Q: The target is a sulfocyanin-like C-terminal domain-containing protein from Rhodobacter sp. SW2, and the chain shown may be one domain of it.
Target sequence: MTIVKRVFKYVLLPGALMAALAAPVLADTTVQAFLWDADQMENLATDLALGGTGDHSTAKFGVALSTDTVPAGKVTLAVTNMSENMFHEMLISPVPASGTLPLDPATGRVDEATGGSLGEVAEIEPGAKGTLTVDLTPGQYVVYCNLPGHWNAGMWSVLTVK
The binder is a nanobody, numbered sequentially along its chain.
Starting binder sequence: QVQLQESGGGLVQAGGSLRLSCAASGITISGYYLAWYRQTPGKQRERIAIISPRGRTDYVDSVKGRFTISRDDAKNTMYLQMNSLIPEDTAVYYCNLISENPFIDDNFWGRGTQVTVSS

Predicted starting complex, target first:
Amino acid sequence: MTIVKRVFKYVLLPGALMAALAAPVLADTTVQAFLWDADQMENLATDLALGGTGDHSTAKFGVALSTDTVPAGKVTLAVTNMSENMFHEMLISPVPASGTLPLDPATGRVDEATGGSLGEVAEIEPGAKGTLTVDLTPGQYVVYCNLPGHWNAGMWSVLTVK
Amino acid sequence: QVQLQESGGGLVQAGGSLRLSCAASGITISGYYLAWYRQTPGKQRERIAIISPRGRTDYVDSVKGRFTISRDDAKNTMYLQMNSLIPEDTAVYYCNLISENPFIDDNFWGRGTQVTVSS
């Protein structure tokens, strides 16, 4: 009487079965940006990074971010102009080694030839939205409006890229 | 002295067209938002169209597709082309200049021009 020697062995070679695709992932990071006038500041969500190093109690305009820190890579800035009656814009520039952007005191604008802008959503109508996608290396960046006098009115925020 | 002078108002049949002009003197319109407002008796003045210093435009829904704001900075003048007019467009129309710089407290108004649309 010969015992049937068929043992079903589960071969522990799970690696041969999982052609699980290692997803090639550079997932984009999305940052919400809100361009606000002082009379709408009370309508902002309380968990936003309000930006600026100035006295926000006297600021006329501002940029609020959903986060002030992101990983390096592709970043999408999704901007909303919350103003009821002002056009605004959104630029992003690296913070230079000097620690400040080169403002022209006569206009209150960053000099566009030397300001190092990585991209722009040009003049955004009241209540309108826009998007900007940029590749960011580690460092500090400023998100700002470059309409005349808006920077000095408080319309900037720092974004840290790690 | 800054002056804004509207022209081109008047009486027009429903379905007709008018072109309003606003000529500025004593100021250069570069760097200003230019807007048209209208007012009917007993109502608040309503901004119906605006154009930025760079030519970006916005309109209230009631005039979209019928009205066109434009600017000619070389002639120091802005315009409102009004097509497919309806009796509800009857109002006094005002031109307005406001600086895009919040530290420049310039806000100038024209005297207004009557537009009357008859059925």
């Amino acid at each position: 009487m010969t015992i049937v020697k068929r043992v079903f062995k589960y071969v522990l070679l799970p690696g041969a079965l999982m052609a699980a695709l290692a997803a090639p992932v550079l997932a984009d990071t999305t940052v919400q940006a809100f361009l606000w006038d002082a009379d709408q500041m009370e309508n902002l969500a309380t968990d936003l990074a309000l930006g600026g190093t100035g006295d926000h109690s006297t600021a006329k305009f501002g940029v609020a971010l959903s986060t002030d820190t992101v990983p390096a890579g592709k970043v999408t800035l999704a901007v909303t102009n919350m103003s009821e009656n002002m056009f605004h814009e959104m630029l992003i520039s690296p913070v230079p080694a000097s620690g400040t952007l080169p403002l022209d005191p006569a206009t209150g604008r960053v000099d566009e030839a030397t300001g190092g802008s990585l991209g722009e959503v040009a003049e955004i109508e009241p209540g309108a939205k826009g998007t900007l996608t940029v590749d960011l290396t580690p460092g500090q960046y400023v998100v700002y409006c470059n309409l005349p006098g808006h920077w000095n009115a408080g319309m900037w925020s720092v974004l840290t890229v790690k | 002295q800054v002056q804004l002078q509207e022209s081109g108002g008047g009486l027009v049949q429903a379905g007709g067209s008018l072109r309003l002009s606003c000529a500025a003197s004593g100021i250069t319109i570069s760097g200003y938002y230019l807007a048209w407002y209208r007012q009917t008796p007993g109502k608040q003045r309503e901004r119906i169209a605006i154009i930025s210093p760079r030519g970006r435009t916005d309109y209230v829904d009631s005039v979209k597709g019928r009205f066109t704001i434009s600017r000619d900075d070389a002639k120091n003048t802005m315009y409102l082309q009004m097509n497919s007019l309806i009796p509800e467009d009857t109002a006094v129309y005002y031109c307005n200049l406001i600086s895009e710089n919040p530290f420049i407290d310039d806000n100038f108004w024209g005297r207004g021009t009557q537009v009357t649309v008859s059925s």
What does the binding site look like?

A: It is built mostly from target loops: Glu84 to Phe87, Glu123 to Pro126, and Leu147 to Gly149. Phe61, His150, Asn152 and Ala153 complete it. The site therefore mixes acidic residues with nonpolar and aromatic ones. All structures and outcomes discussed here are computed; none has been tested in the laboratory.

Q: Trial 1 is Arg56Tyr, in CDR2. Arg56 packs on the target's Phe87 and Glu123, hydrogen-bonds to the backbone of Glu123 and forms a salt bridge with Glu125. Is Arg56Tyr deleterious to binding of the target?

A: No, it is predicted to be neutral, and the parent sequence stays. Tyr56 still packs on Phe87 and Glu123 but loses the polar contacts. Its aromatic surface may compensate for the missing charge.

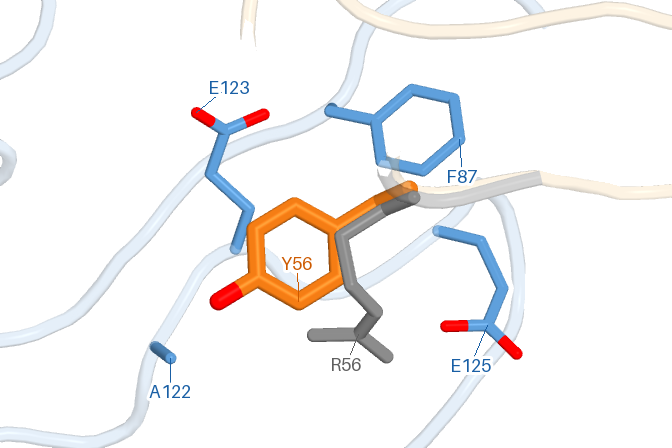
Arg56Tyr, with the old side chain gray, the new one orange, and target residues including Phe87, Glu123 and Glu125 blue. Each close-up shows one of several predicted models, with close polar atoms joined by dashes; the description keeps to bonds found in a majority of the models.

Q: Trial 2 is Asp58Ser, also in CDR2. Asp58 packs on the target's Glu125. Tighter or looser binding after Asp58Ser?

A: Tighter, by prediction, so Asp58Ser joins the parent sequence. Ser58 packs on Glu125 and hydrogen-bonds to it, although Arg56 loses its salt bridge with the same residue. Removing a negative charge beside an acidic residue probably helps.

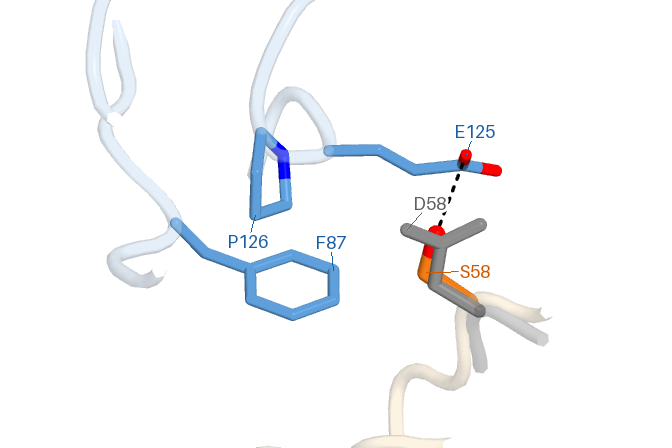
Asp58Ser beside the target's Phe87, Glu125 and Pro126.

Q: Trial 3 pairs Ser99Gly with Asn101Gln in CDR3. Ser99 only grazes the target's Met86, and Asn101 only grazes Pro148. Choose one label for the pair: beneficial, detrimental or neutral.

A: Detrimental, by a large predicted margin; the parent sequence is kept. The model no longer places the binder with confidence, so there are no new contacts to read. Such light contacts don't explain the drop, and the trial cannot say which mutation matters.

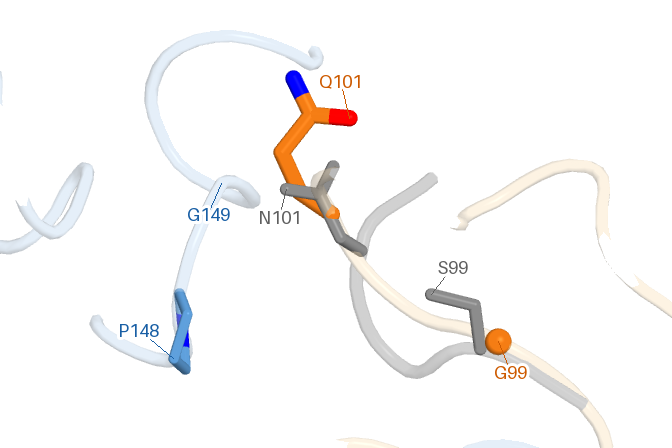
Ser99Gly and Asn101Gln laid onto the earlier design's pose, near the target's Pro148 and Gly149.

Q: Trial 4 pairs Tyr33Lys in CDR1 with Ser99Phe in CDR3. Tyr33 packs on the target's Met86 and Phe87 and hydrogen-bonds to the backbone of Phe87; Ser99 grazes Met86. Does the pair compromise recognition of the target?

A: Yes, predicted recognition is badly compromised, and the parent sequence stands. The binding pose becomes uncertain. A charged lysine probably suits the nonpolar Met86 and Phe87 poorly, but bulky Phe99 could equally be at fault.

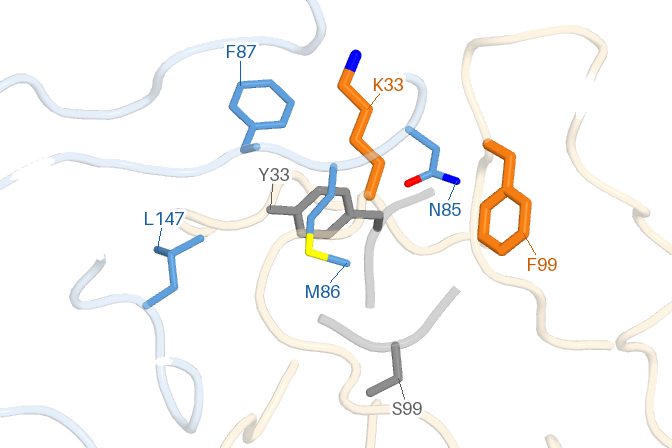
Tyr33Lys and Ser99Phe near the target's Asn85, Met86, Phe87 and Leu147.

Q: Trial 5 is Ser52Tyr, in CDR2. Ser52 packs on the target's Phe87 and hydrogen-bonds to Glu123. Does Ser52Tyr confer improved recognition of the target?

A: No, predicted recognition worsens greatly, and the parent sequence is unchanged. No reliable placement remains. Tyrosine is much larger than serine, so crowding is a likely cause.

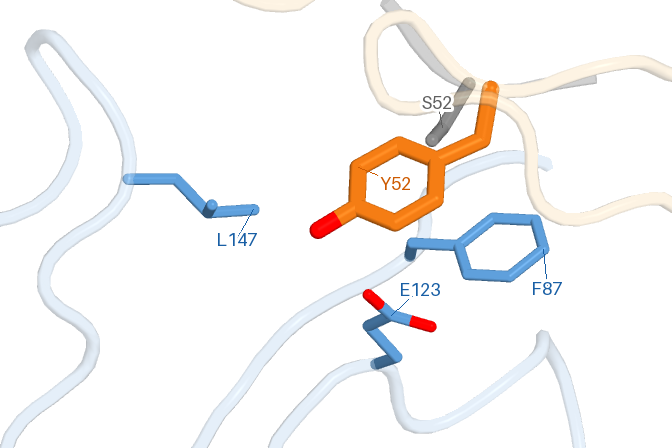
Ser52Tyr near the target's Phe87, Glu123 and Leu147.

Q: Trial 6 combines Ser58Thr in CDR2 with Asn101Leu in CDR3. Ser58 packs on and hydrogen-bonds to the target's Glu125, while Asn101 grazes Pro148. Is the pair deleterious to binding of the target?

A: Yes, strongly deleterious in the prediction; the parent sequence remains. The model loses confidence in the pose. Threonine is only slightly larger than serine, and leucine gives up asparagine's polarity, but nothing here separates their effects.

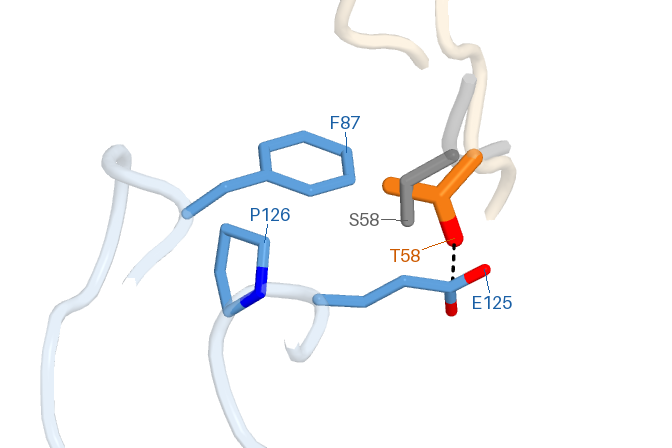
Ser58Thr near the target's Phe87, Glu125 and Pro126.

Q: Trial 7 pairs Tyr33His in CDR1 with Phe103His in CDR3. Tyr33 holds the target's Met86 and Phe87, as before; Phe103 packs on Lys60, Asn152 and Ala153. Tighter or looser binding?

A: Looser, by prediction, so the parent sequence holds. His33 keeps all of Tyr33's contacts, whereas His103 has no steady contact with the target. The loss of phenylalanine's larger nonpolar surface is the likelier problem, though the mutations are not separated.

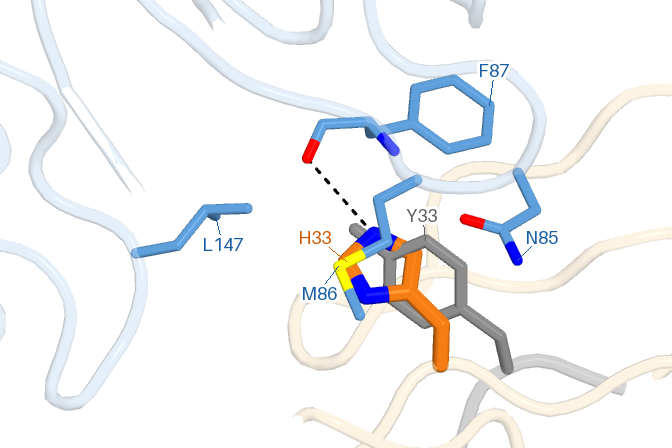
Tyr33His near the target's Asn85, Met86, Phe87 and Leu147.

Q: Trial 8 joins Ser52Asn in CDR2 to Asn101Gln in CDR3. Ser52 packs on the target's Phe87 and hydrogen-bonds to Glu123; Asn101 grazes Pro148. Which label fits: beneficial, detrimental or neutral?

A: Neutral, as predicted, and the parent sequence is retained. Asn52 keeps both contacts, and Gln101 lightly touches Pro148 and Gly149. Arg56 gains a salt bridge with Glu123, while Phe103 no longer packs on Asn152. Asparagine is compact and polar, like serine, which probably explains why it is tolerated. Since Asn101Gln is tolerated here, Ser99Gly becomes the likelier culprit in trial 3.

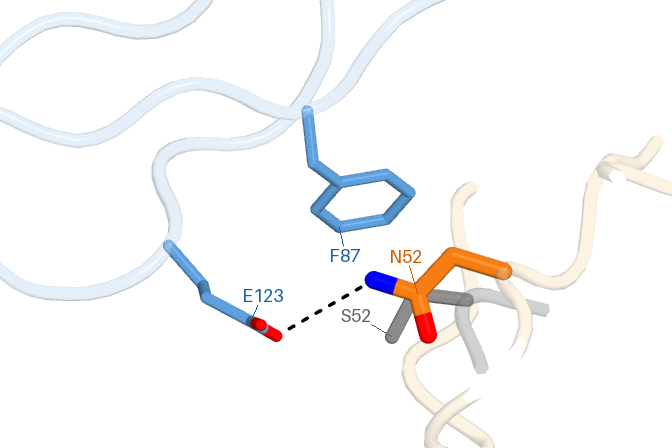
Ser52Asn beside the target's Phe87 and Glu123.

Q: Trial 9 is Ser58Tyr alone. Ser58 packs on the target's Glu125 and hydrogen-bonds to it. Does Ser58Tyr compromise recognition of the target?

A: Yes, recognition is predicted to worsen, and the parent sequence stays in place. Tyr58 loses both contacts with Glu125 and merely brushes Phe87 and Pro126. Its bulk probably fits less well than serine.

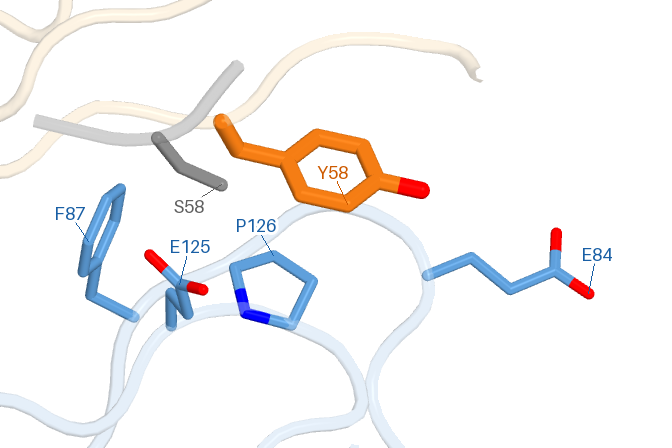
Ser58Tyr near the target's Glu84, Phe87, Glu125 and Pro126.

Q: Trial 10 is Ser52Lys. Ser52 still packs on the target's Phe87 and hydrogen-bonds to Glu123. Does Ser52Lys confer improved recognition of the target?

A: No, predicted recognition worsens greatly; the parent sequence is not replaced. The pose is no longer dependable. Lysine's charge is opposite to that of Glu123, yet this does not rescue it. Its size, like tyrosine's at this position, is a plausible obstacle.

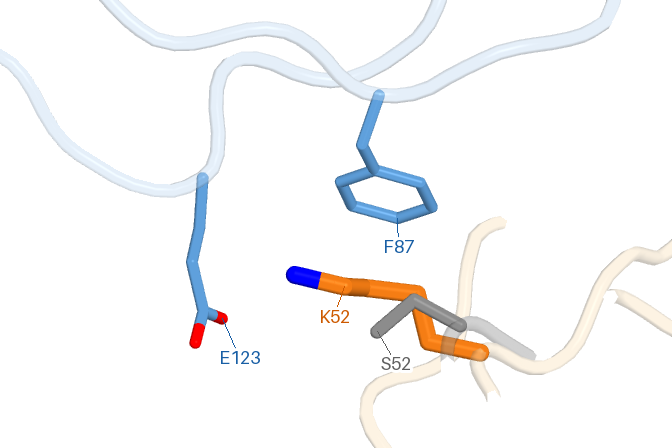
Ser52Lys beside the target's Phe87 and Glu123.

Q: Trial 11 pairs Ser58Ala in CDR2 with Phe103Trp in CDR3. Ser58 packs on and hydrogen-bonds to the target's Glu125; Phe103 packs on Lys60, Asn152 and Ala153. Is the pair deleterious to binding of the target?

A: Yes, deleterious by prediction, and the parent sequence persists. Ala58 still packs on Glu125 but has no polar group for the hydrogen bond. Trp103 keeps Lys60 and Ala153 but not Asn152. Either loss may contribute.

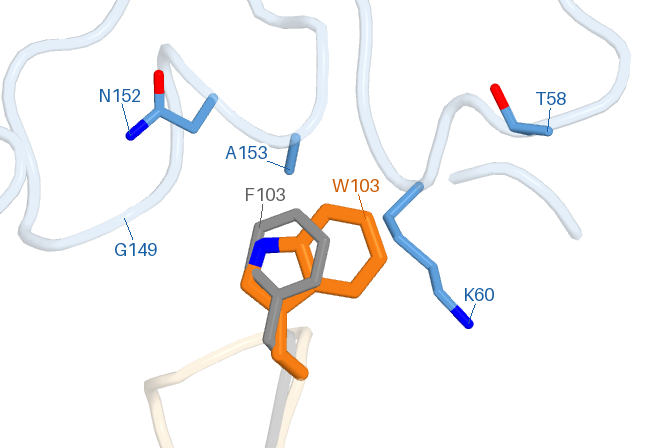
Phe103Trp near target residues including Lys60, Gly149, Asn152 and Ala153.

Q: Trial 12 is Thr57Trp, in CDR2. Thr57 lightly touches the target's Phe87 and Glu125. Tighter or looser binding after Thr57Trp?

A: Neither, really, in the prediction, so the parent sequence is unaltered. Trp57 touches the same two residues just as lightly. The larger aromatic surface apparently finds nothing firm to pack against.

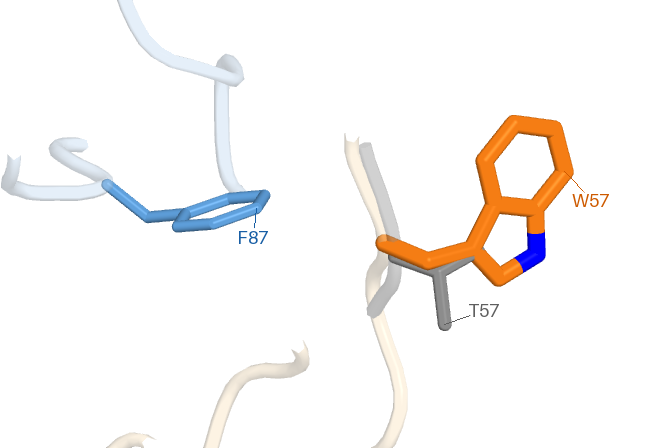
Thr57Trp beside the target's Phe87.

Q: Trial 13 is Phe103Arg alone. Phe103 packs on the target's Lys60, Asn152 and Ala153. Choose one label for Phe103Arg: beneficial, detrimental or neutral.

A: Detrimental, as modelled, and the parent sequence carries on. Arg103 makes no steady contact with the target, and Ser52 loses its hydrogen bond to Glu123. A positive charge near Lys60 is probably unfavorable.

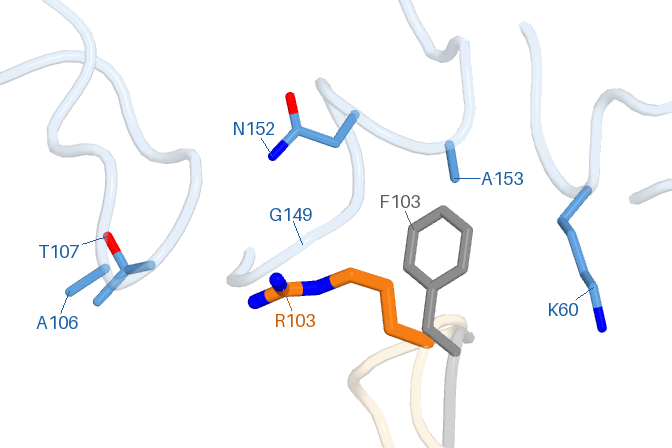
Phe103Arg near target residues including Lys60, Gly149, Asn152 and Ala153.

Q: Trial 14 is Ile98Lys, in CDR3. Ile98 grazes the target's Asn85. Does Ile98Lys compromise recognition of the target?

A: No, predicted recognition improves, and Ile98Lys enters the parent sequence. Lys98 lightly touches Asn85 and Met86. These contacts are slight, so the benefit may come from placing a positive charge near an acidic site.

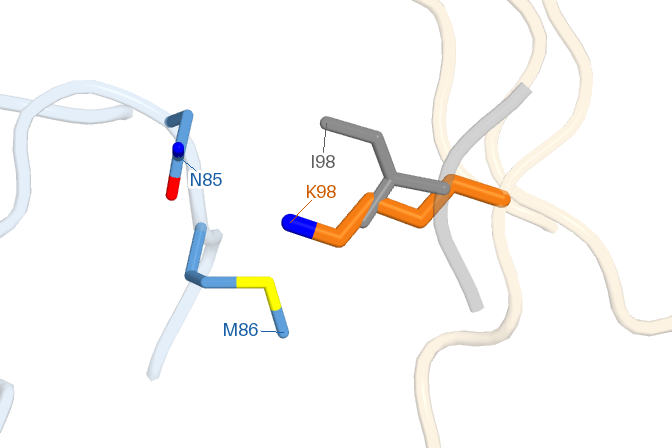
Ile98Lys beside the target's Asn85 and Met86.

Q: Trial 15 pairs Arg54Gly in CDR2 with Asp105Asn in CDR3. Arg54 packs on the target's Glu123 and forms a salt bridge with it; Asp105 has no steady contact. Does the pair confer improved recognition of the target?

A: No, predicted recognition worsens greatly, and the parent sequence is kept as it was. The binder's placement becomes unreliable. Glycine cannot replace arginine's charge opposite Glu123, a likely reason, though Asp105Asn is not ruled out.

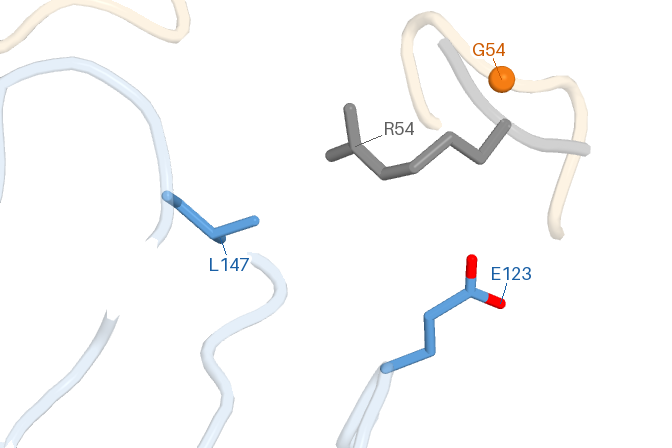
Arg54Gly near the target's Glu123 and Leu147.

Q: Trial 16 pairs Tyr33Ile with Leu34Val, both in CDR1. Tyr33 packs on the target's Met86 and Phe87 and hydrogen-bonds to the backbone of Phe87; Leu34 does not steadily touch the target. Is the pair deleterious to binding of the target?

A: No; it is predicted to be advantageous, and both mutations pass into the parent sequence. Ile33 keeps the packing but loses the hydrogen bond. Elsewhere, Ile50 now packs on Pro126, Lys98 packs on Asn85, and Arg56 regains its salt bridge with Glu125. Nonpolar isoleucine probably suits Met86 and Phe87, but Leu34Val may share the credit.

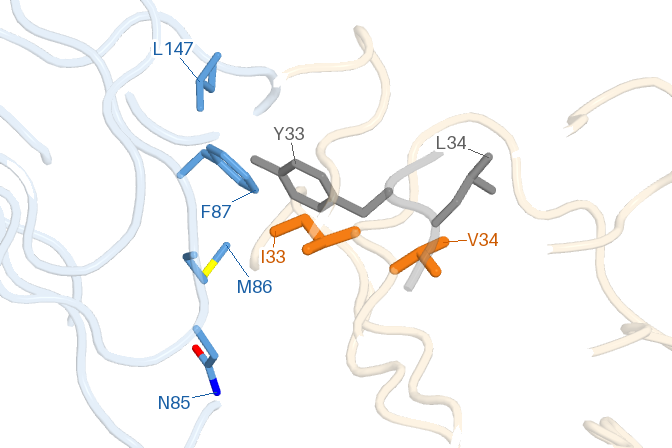
Tyr33Ile and Leu34Val near the target's Asn85, Met86, Phe87 and Leu147.

Q: Trial 17 is Glu100Pro, in CDR3. Glu100 packs on the target's Pro148, and its backbone hydrogen-bonds to His150. It also lies near Glu123, a like charge. Tighter or looser binding after Glu100Pro?

A: Much looser, by prediction; the parent sequence is preserved. The backbone hydrogen bond survives, but the packing on Pro148 is gone. Lys98 exchanges its packing on Asn85 and Met86 for a hydrogen bond to Asn85. Proline's smaller side chain may explain the lost packing, yet these changes seem modest beside so large a drop.

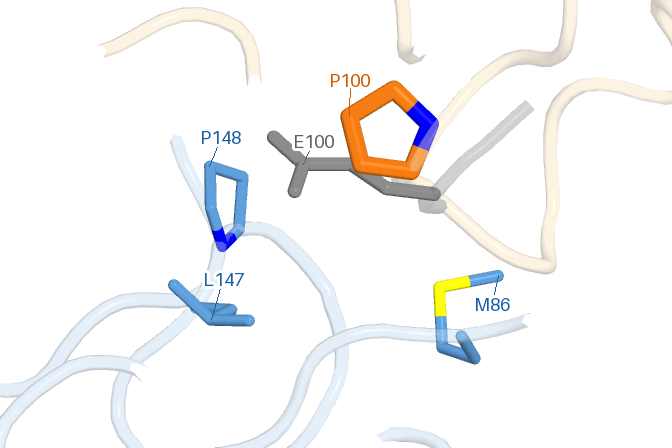
Glu100Pro near the target's Met86, Leu147 and Pro148.

Q: Trial 18 pairs Tyr32Lys in CDR1 with Ser99Asp in CDR3. Tyr32 has no steady contact with the target, and Ser99 grazes Met86. Choose one label for the pair: beneficial, detrimental or neutral.

A: Beneficial, by prediction, and both mutations are adopted. Lys32 still makes no steady contact, and Asp99 grazes Met86 as serine did. Asn101 now packs on Pro148, while Lys98 no longer packs on Asn85. These contacts don't clearly explain the gain, and the two mutations cannot be separated.

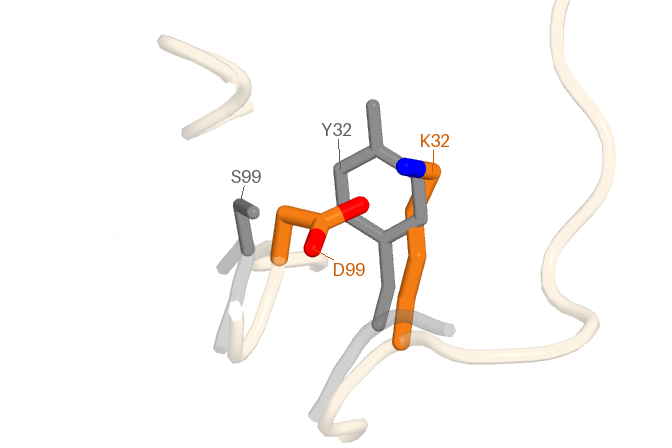
Tyr32Lys and Ser99Asp, with no target residue close enough to be drawn.

Q: Which design is the best overall?

A: The one produced by trial 18, predicted to be far better than the start. It carries Tyr32Lys, Tyr33Ile, Leu34Val, Asp58Ser, Ile98Lys and Ser99Asp.
Best binder sequence: QVQLQESGGGLVQAGGSLRLSCAASGITISGKIVAWYRQTPGKQRERIAIISPRGRTSYVDSVKGRFTISRDDAKNTMYLQMNSLIPEDTAVYYCNLKDENPFIDDNFWGRGTQVTVSS

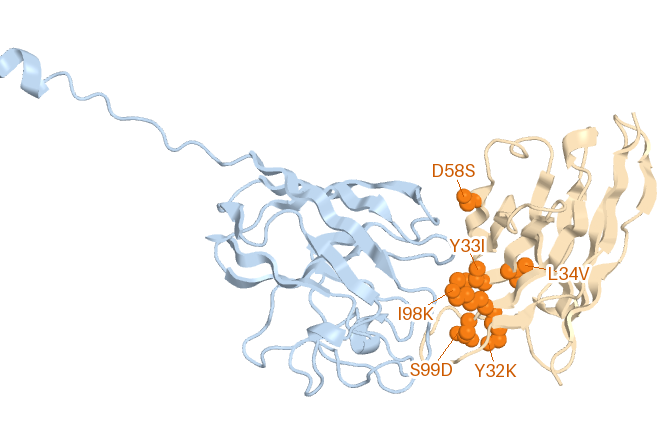
The whole complex, with the target pale blue, the binder pale orange, and side chains that differ from the start as orange spheres.

Q: What does this target want from a binder?

A: The predictions favor a compact CDR2 surface against the target's Phe87 and acidic loop. Position 52 needs something small and polar: serine works and asparagine is tolerated alongside Asn101Gln, but tyrosine and lysine fail. Position 58 favors serine over aspartate or tyrosine; threonine and alanine also fare worse, but only in pairs. Arg54 is best kept for Glu123, with some doubt because its loss was paired. Arg56 is more flexible, since tyrosine is neutral there.

Position 33 should offer nonpolar packing to Met86 and Phe87. Isoleucine looks good and lysine poor, though both were paired. Position 103 favors phenylalanine near Asn152 and Ala153: arginine alone is worse, as are the pairs containing histidine or tryptophan. Glu100 should stay, because proline is costly despite removing a like charge near Glu123. Lysine suits position 98. At position 99, aspartate appears in a favorable pair, glycine and phenylalanine in poor ones. Above all, avoid bulk at positions 52 and 58, and do not assume that an added charge or a larger aromatic side chain will help.